Designing a minibinder against a Flavobacteriales DUF1579 domain-containing protein

The site on this DUF1579 domain-containing protein from Flavobacteriales posed a mixed chemical problem. Its strands carried aromatic and aliphatic side chains, while its loops held many polar and charged ones. A partner had to cover the greasy surface and also replace the hydrogen bonds that buried polar groups would otherwise make with water. All structures here were predicted, and every verdict on binding was computed from them, not measured.

Target sequence: MLLLAAALFTGALANAQNNSPATPCKCCTAPHRSFDFWLGEWEVTNPQGKLAGHNRITMEQDSCVLAEHWTGNGGKFTGTSLNFFDEGDQQWHQTWTDNQGGSLLLAGRMINGSMVLDDKSSTGNTETYNRITWTPNSDGTVRQHWEKTEDGGKTWATLFDGTYKHP

Starting minibinder, 82 residues: MTLLEKLLEHEKNGDFTEEDKKLFKELMGKVKEISKKYGITVPEFFTSGHQYIPMNDPDFKRAVKTQLKMARIALEIEERKQ

Structure prediction before any mutation:
């Protein structure tokens, strides 16, 4: 009485997910990652140490977009932005819109370790424009400084100066 | 230093012309009114006003415009002292 051992290939059910086509990461270059310091959940305070609001920045569209969701203290002022590096012009862009009917179309680049964006090109006004600067600090905080000029950048009014800290 | 802190120092030091004093009083009046409307302090206006005040509020726009005139005056005073 001979028992034949059947060789069971427990055939690895090739998980189709293991063989999914690799998609090249179109937005994984160094310039695309230069704003990544802004990703995450943030509690934002003004220079007087008071809560200004909460911000959530998420990576979306297969790493091509940083999406912002701002909620001001008290919940009444809210806004959103999409942030992306455009290979066609080699600039970072932000499109901001809010629940007060405000909008900004910003463009710019990293300068001396800060992301510096302005709306000069979208408005075509070189004398009157907004500038926003994001500076990553070594302690893991980020400073966001929003300024306005009406004299071509000779003088500035601060509209917002905030310190981002992870909760 | 904030613009407010610079302006207060210039006022204390007697750096303002009579025209500058009038504009500074005008600025402070505008800032006090808009800050009261939105429940913030005057120092908060100069550091974070837009966080609480819509960009399209016409009183905000006028206050920011006057603030920029005072920023120019402060720059001119500081350049003269060099």
């Amino acid at each position: 009485m001979l028992l034949l051992a059947a060789a069971l290939f427990t055939g690895a059910l090739a998980n189709a997910q293991n063989n999914s086509p690799a998609t090249p990461c179109k937005c994984c270059t160094a310039p695309h990652r230069s704003f990544d310091f802004w990703l995450g959940e943030w509690e934002v305070t003004n220079p007087q140490g008071k809560l200004a609001g909460h911000n959530r920045i998420t990576m979306e569209q297969d790493s091509c977009v940083l999406a912002e969701h701002w909620t001001g203290n008290g919940g009444k002022f809210t806004g959103t932005s999409l942030n992306f590096f455009d290979e066609g012009d080699q600039q970072w862009h932000q499109t901001w819109t809010d629940n007060q009917g405000g909008s900004l179309l910003l463009a710019g680049r990293m300068i001396n370790g800060s992301m510096v964006l302005d709306d000069k090109s979208s408005t075509g006004n070189t004398e009157t424009y907004n500038r926003i600067t994001w500076t990553p600090n070594s302690d893991g905080t980020v400073r966001q400084h929003w300024e306005k000029t009406e004299d071509g950048g000779k003088t500035w009014a601060t509209l917002f100066d905030g310190t981002y800290k992870h909760p | 230093m904030t613009l407010l802190e610079k302006l207060l120092e210039h006022e204390k030091n007697g750096d303002f012309t009579e025209e500058d004093k009038k504009l500074f009083k005008e600025l402070m009046g505008k800032v006090k009114e808009i800050s009261k409307k939105y429940g913030i302090t005057v120092p908060e206006f100069f550091t974070s006003g837009h966080q609480y005040i819509p960009m399209n509020d016409p009183d905000f726009k006028r206050a920011v415009k006057t603030q920029l005139k005072m920023a120019r005056i402060a720059l001119e005073i500081e350049e003269r002292k060099q």

The binder met the target through helix 3, helix 4 and the loop between them. Each design was made from the best one so far, called the template, and compared with it. A change was carried forward only if it improved predicted binding.

For p.Glu44Leu, the model expected binding to fall sharply. In helix 3 of the binder, Glu44 had formed a hydrogen bond with target Asn46 and a salt bridge with Lys50, while lying against Gln48 and Lys50. With leucine, the binder could not be placed reliably on the target. Leucine can make neither polar interaction, which probably explained the loss.

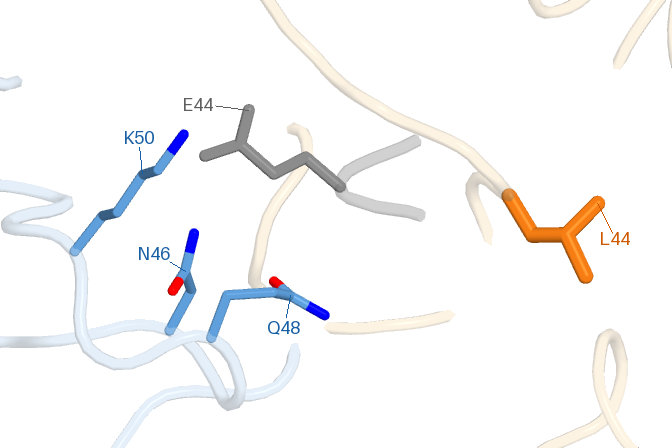
The p.Glu44Leu variant laid onto the earlier pose, with the old side chain gray, the new one orange, and target Asn46, Gln48 and Lys50 blue. The close-ups each come from a single predicted structure, whose polar contacts are dashed; some don't hold up in repeat predictions, and the text doesn't count them.

In terms of predicted binding, p.Pro43Asp made the binder superior to the template, and it was kept. Both proline and aspartate at this helix 3 position only grazed target Gln48. Elsewhere, binder Gln51 gained a hydrogen bond to the backbone of target Leu51 and left Trp70, while binder Glu44 lost its bond to target Asn46 and binder Ser48 its contact with target Phe160. These mixed shifts did not explain the gain.

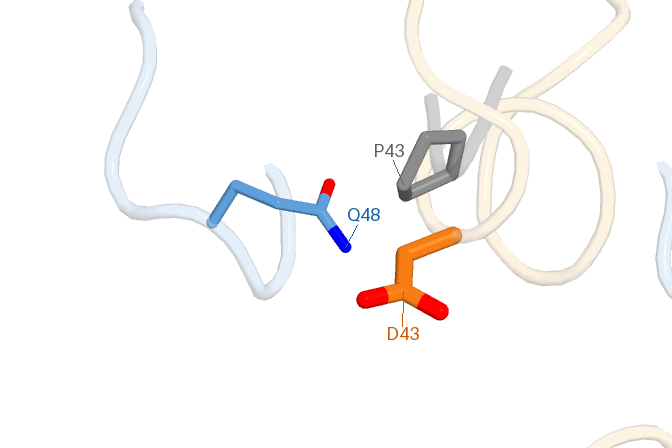
The p.Pro43Asp change beside target Gln48.

With p.Phe60Met introduced, the computed affinity fell steeply. Phe60, in binder helix 4, had rested on target Leu159, whereas methionine found no lasting partner. Binder Ala71 also left target Thr155, and binder Gln51 lost its new hydrogen bond, although the loop gained contacts with target Phe160 and Gln100. The rigid ring may have braced the helix in a way that a flexible chain could not.

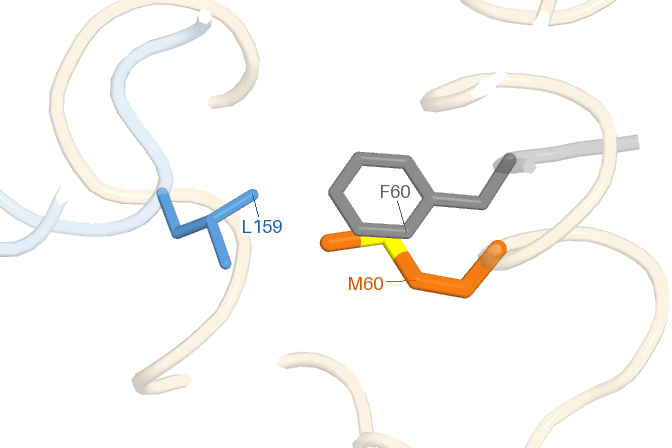
The p.Phe60Met change beside target Leu159.

The prediction placed p.Gly49Pro about level with the template, so glycine stayed. Gly49, in the binder loop, had shared a backbone hydrogen bond with target Leu159. Proline, which has no amide hydrogen, lost that bond but lay against Thr158 and Leu159, and binder Ser48 gained a hydrogen bond to the backbone of target Asp161. The new interactions plausibly offset the loss.

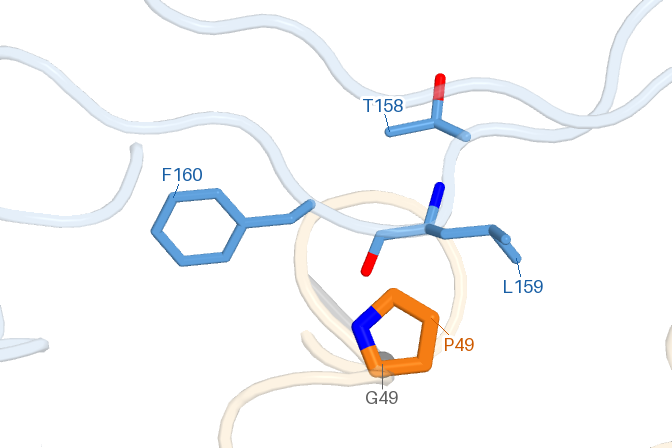
The p.Gly49Pro change with target Thr158, Leu159 and Phe160.

The change p.Leu68Val brought a large decline in modelled binding. From binder helix 4, Leu68 had reached target Thr149, Glu150, Trp156 and Ala157. Valine kept only Glu150 and Ala157, and the salt bridge from binder Lys65 to target Glu150 disappeared, as did the contact of binder Ala71 with target Thr155. A shorter side chain, branched close to the backbone, probably seated the helix less well.

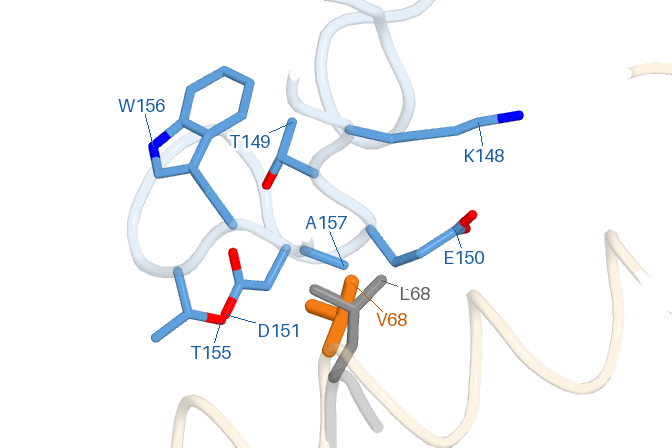
The p.Leu68Val change among target Lys148, Thr149, Glu150, Asp151, Thr155, Trp156 and Ala157.

Carrying p.Ala71Tyr, the binder was predicted to be severely impaired relative to the template. Ala71 had set its methyl group against target Thr155, about one turn along helix 4 from binder Leu68. The tyrosine design gave no trustworthy arrangement of the complex, so its contacts could not be read. Most likely the helix ran too close to the target here to admit a large ring.

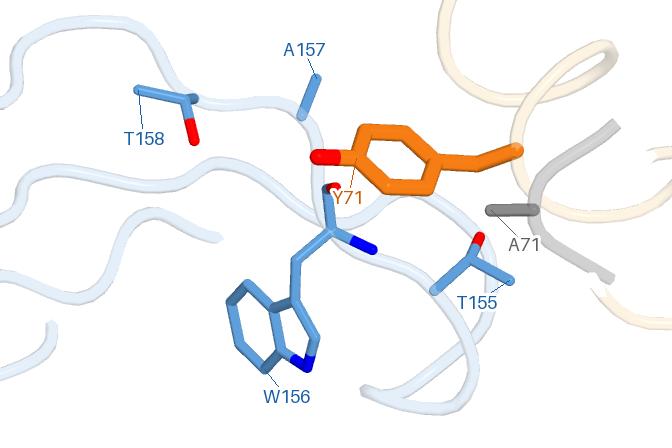
The p.Ala71Tyr change with target Thr155, Trp156, Ala157 and Thr158.

For p.Leu68Met, binding was expected to drop far below that of the template. Methionine preserved the leucine's contacts with target Thr149, Glu150 and Ala157 but missed Trp156. Farther away, binder Glu44 no longer lay against target Lys50, and binder Gln51 lost its bond to target Leu51. Being hydrophobic and long enough was apparently insufficient, which suggested that the forked tip of leucine mattered.

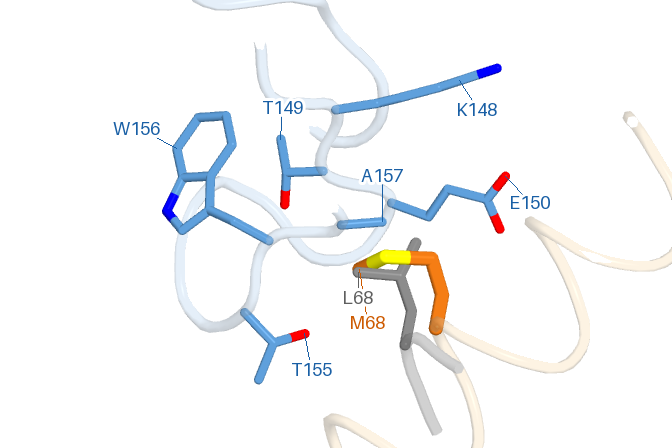
The p.Leu68Met change among target Lys148, Thr149, Glu150, Thr155, Trp156 and Ala157.

In modelled binding, p.His50Ala made the design superior to the template, and it was carried forward alongside Asp43. Like histidine, alanine at this loop position touched target Trp146 and Leu159 and shared a backbone hydrogen bond with Leu159. Binder Met55 now reached Trp146, and binder Gln51 moved its hydrogen bond from the backbone of target Leu51 to that of Ala52. The polar imidazole seemed dispensable, and removing it may have let the loop settle onto this hydrophobic patch.

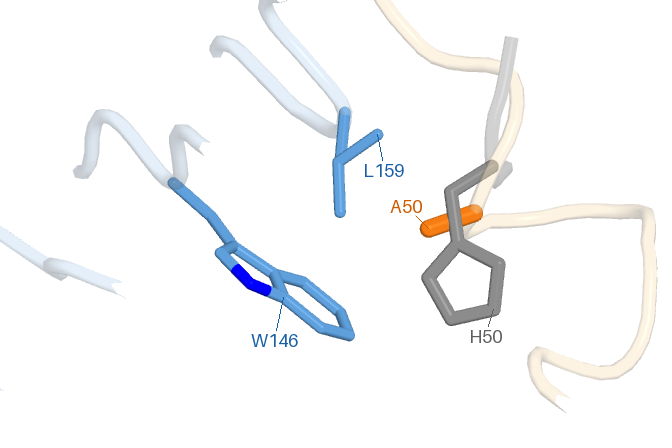
The p.His50Ala change beside target Trp146 and Leu159.

With p.Gly49Ala introduced, predicted affinity held about steady, and the template again kept glycine. Alanine made the same backbone hydrogen bond to target Leu159, and no other contact shifted. The binder loop appeared to have room for a methyl group here but nothing to gain from it.

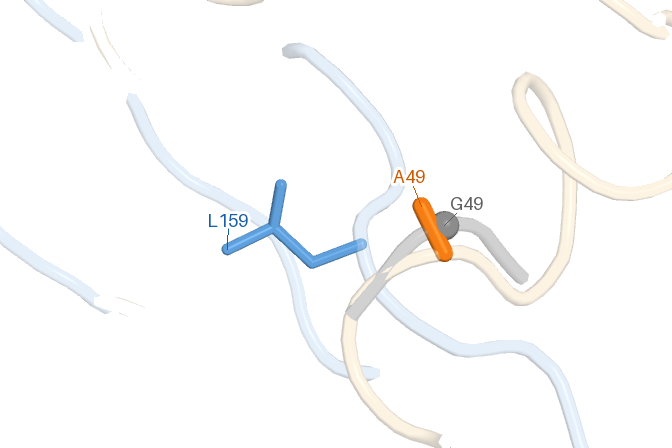
The p.Gly49Ala change beside target Leu159.

The calculation placed p.Pro54Ala below the template. Pro54 in the binder loop had only brushed target Gln100, and alanine made no persistent contact. The larger effects lay earlier in the loop, where binder Thr47 and Gly49 lost their backbone bonds to target Asp161 and Leu159, while binder Ser48 picked up bonds to target Gln48 and Asp161. Because proline restricts the backbone, its role was probably to hold the loop in shape.

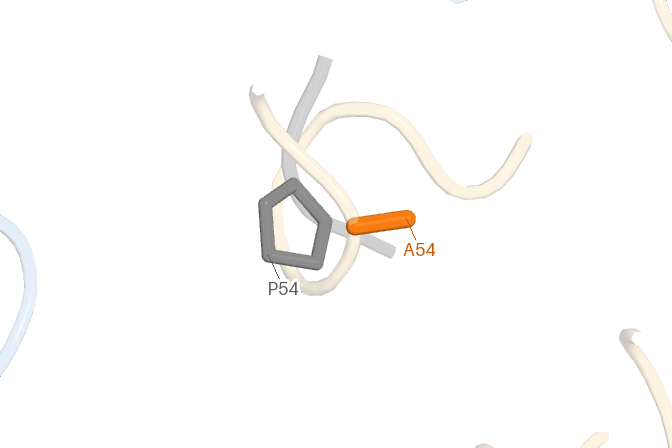
The p.Pro54Ala change, with the old binder laid onto the new pose and no target residue near enough to draw.

Another loop change, p.Ser48Phe, led to a decline in predicted binding. Serine had skimmed target Asn46 to Gln48 and Leu159 to Asp161. Phenylalanine pressed against target Asn46, Ala52 and Phe160, and binder Gln51 and Met55 also gained contacts, but binder Thr47 lost its hydrogen bond to target Gln48. The extra packing may not have repaid the cost of disturbing that polar neighbor.

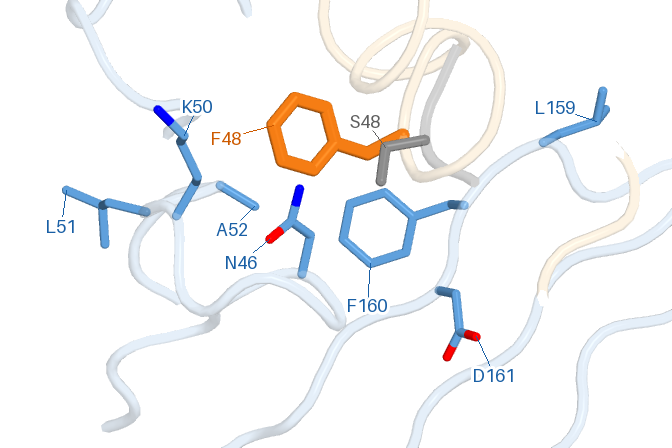
The p.Ser48Phe change among target Asn46, Lys50, Leu51, Ala52, Leu159, Phe160 and Asp161.

Carrying p.Met55Phe, the binder was essentially unchanged in computed binding, and methionine stayed. In the binder loop, Met55 had covered target Trp146 and Leu159. The ring kept Trp146 and reached Gly102, Ser103 and Leu104, while binder Phe60 took up contact with Leu159. This part of the target seemed broad enough to accept either hydrophobic shape.

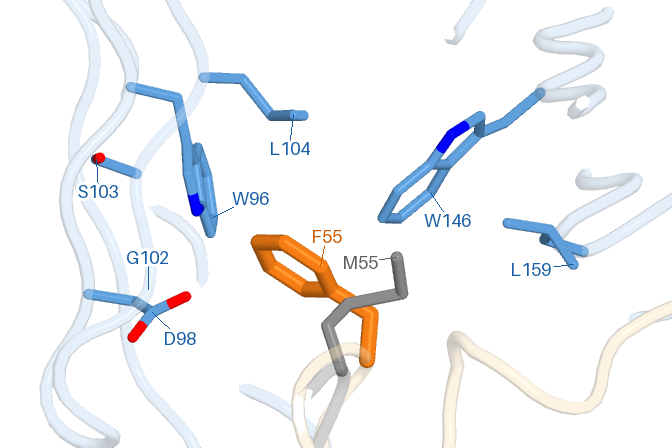
The p.Met55Phe change among target Trp96, Asp98, Gly102, Ser103, Leu104, Trp146 and Leu159.

For p.Asp43Pro, which restored the starting residue, the model expected binding to hold, so Asp43 remained. Either residue made only glancing contact with target Gln48, and binder Met55 added a contact with target Gly102. The earlier advantage of aspartate was thus no longer evident with Ala50 present, suggesting that it depended on the surrounding sequence.

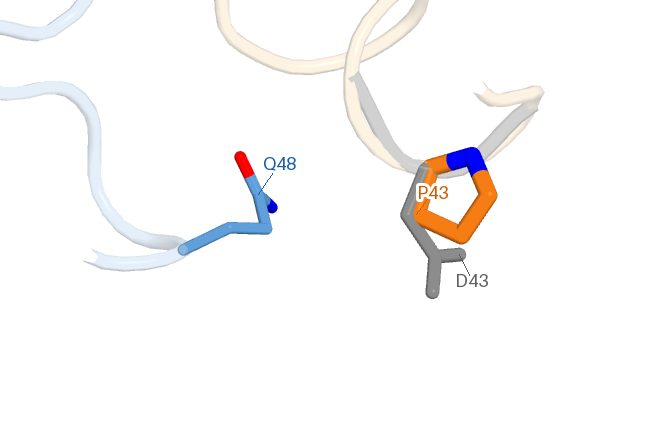
The p.Asp43Pro change beside target Gln48.

In terms of predicted binding, p.Gly49Phe left the design far inferior to the template. Phenylalanine retained the glycine's backbone hydrogen bond with target Leu159 and added packing against that residue, so the contacts alone did not explain the result. Since alanine and proline had been tolerated at this loop position, the bulk of the ring may have imposed strain.

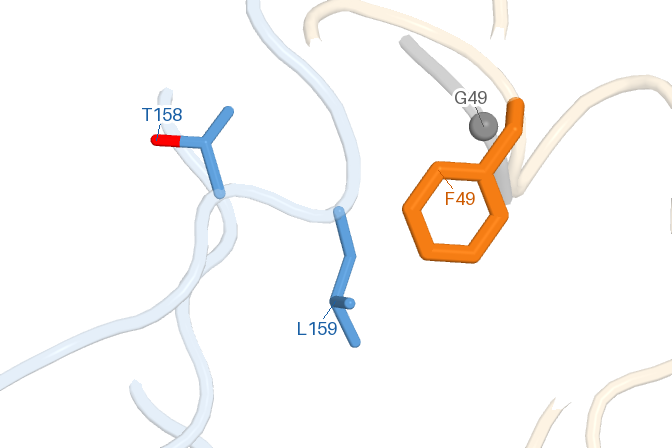
The p.Gly49Phe change beside target Thr158 and Leu159.

With p.Tyr52Val introduced, modelled affinity rose, and this design became the template. Tyr52 in the binder loop had made only marginal contact with target Asn46 and Leu51, and valine had no consistent target partner. However, binder Ser48 settled against target Phe160, binder Met55 reached target Gly102, and binder Gln51 exchanged its bond to the backbone of target Ala52 for one to Asn46. The benefit was probably indirect, with the smaller, branched residue helping to position its neighbors.

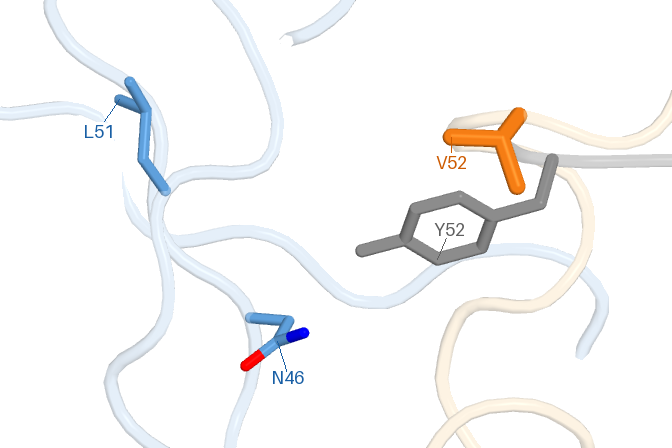
The p.Tyr52Val change with target Asn46 and Leu51.

The prediction put p.Lys37Ala roughly level with the template, and it was not kept. Neither lysine nor alanine at this position in binder helix 2 engaged the target steadily, and no contact changed elsewhere. That fitted a side chain lying outside the interface.

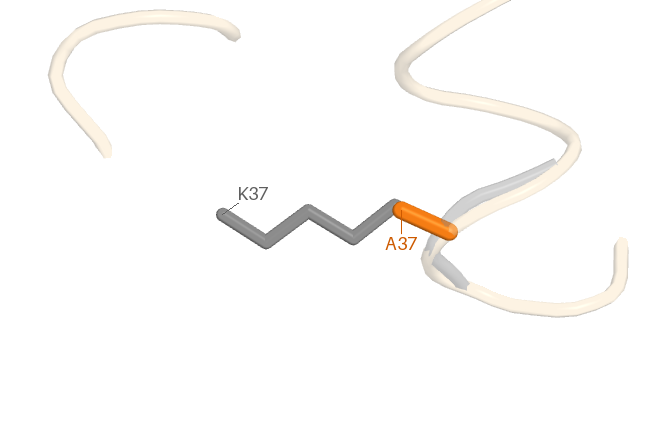
The p.Lys37Ala change, with no target residue near enough to draw.

The change p.Leu68Ala produced a decline in expected binding. In this template, binder Leu68 had spanned target Lys148, Thr149, Glu150, Trp156 and Ala157, of which alanine reached only Glu150. As with valine, binder Lys65 lost its salt bridge and binder Ala71 left target Thr155. Every replacement for Leu68 gave up Trp156, pointing to a specific fit for leucine, although the contacts did not explain why alanine's setback was the mildest.

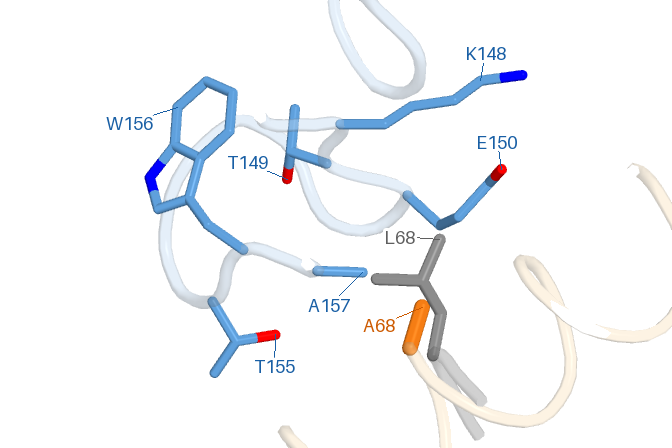
The p.Leu68Ala change among target Lys148, Thr149, Glu150, Thr155, Trp156 and Ala157.

The best design overall carried p.Pro43Asp/p.His50Ala/p.Tyr52Val. It was predicted to bind far better than the starting binder, and its interface was modelled with confidence.

Final sequence: MTLLEKLLEHEKNGDFTEEDKKLFKELMGKVKEISKKYGITVDEFFTSGAQVIPMNDPDFKRAVKTQLKMARIALEIEERKQ

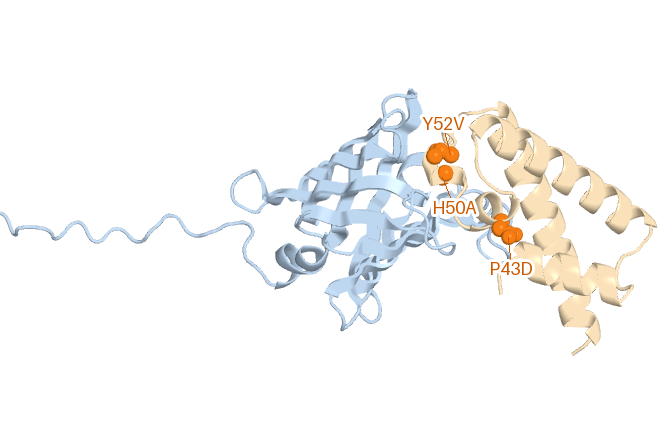
The whole final complex, with the target pale blue, the binder pale orange, and the side chains of p.Pro43Asp/p.His50Ala/p.Tyr52Val as orange spheres.

Taken together, the predictions favored a polar anchor on helix 3 and a close fit along helix 4. In helix 3, binder Glu44 paired with target Asn46 and Lys50, and binder Thr47, which was never varied, bonded to target Gln48 and the Asp161 backbone. In helix 4, the preferred residues were leucine at 68, reaching target Trp156, a small alanine at 71 against Thr155, and phenylalanine at 60, even though its direct contact came and went. A salt bridge from binder Lys65 to target Glu150 accompanied this fit.

Between the helices, the predictions favored a binder loop of compact residues with its backbone paired to target Leu159. That meant serine at 48, glycine or alanine at 49 (where proline also served without the bond), alanine at 50, valine at 52 and proline at 54, with methionine or phenylalanine at 55 to cover target Trp146. Binder positions 37 and, once Ala50 was present, 43 tolerated the alternatives tried. The changes to avoid for predicted affinity were aromatic rings at 48, 49 or 71, a hydrophobic replacement for Glu44, and the loss of Pro54, Phe60 or Leu68, even to another nonpolar residue.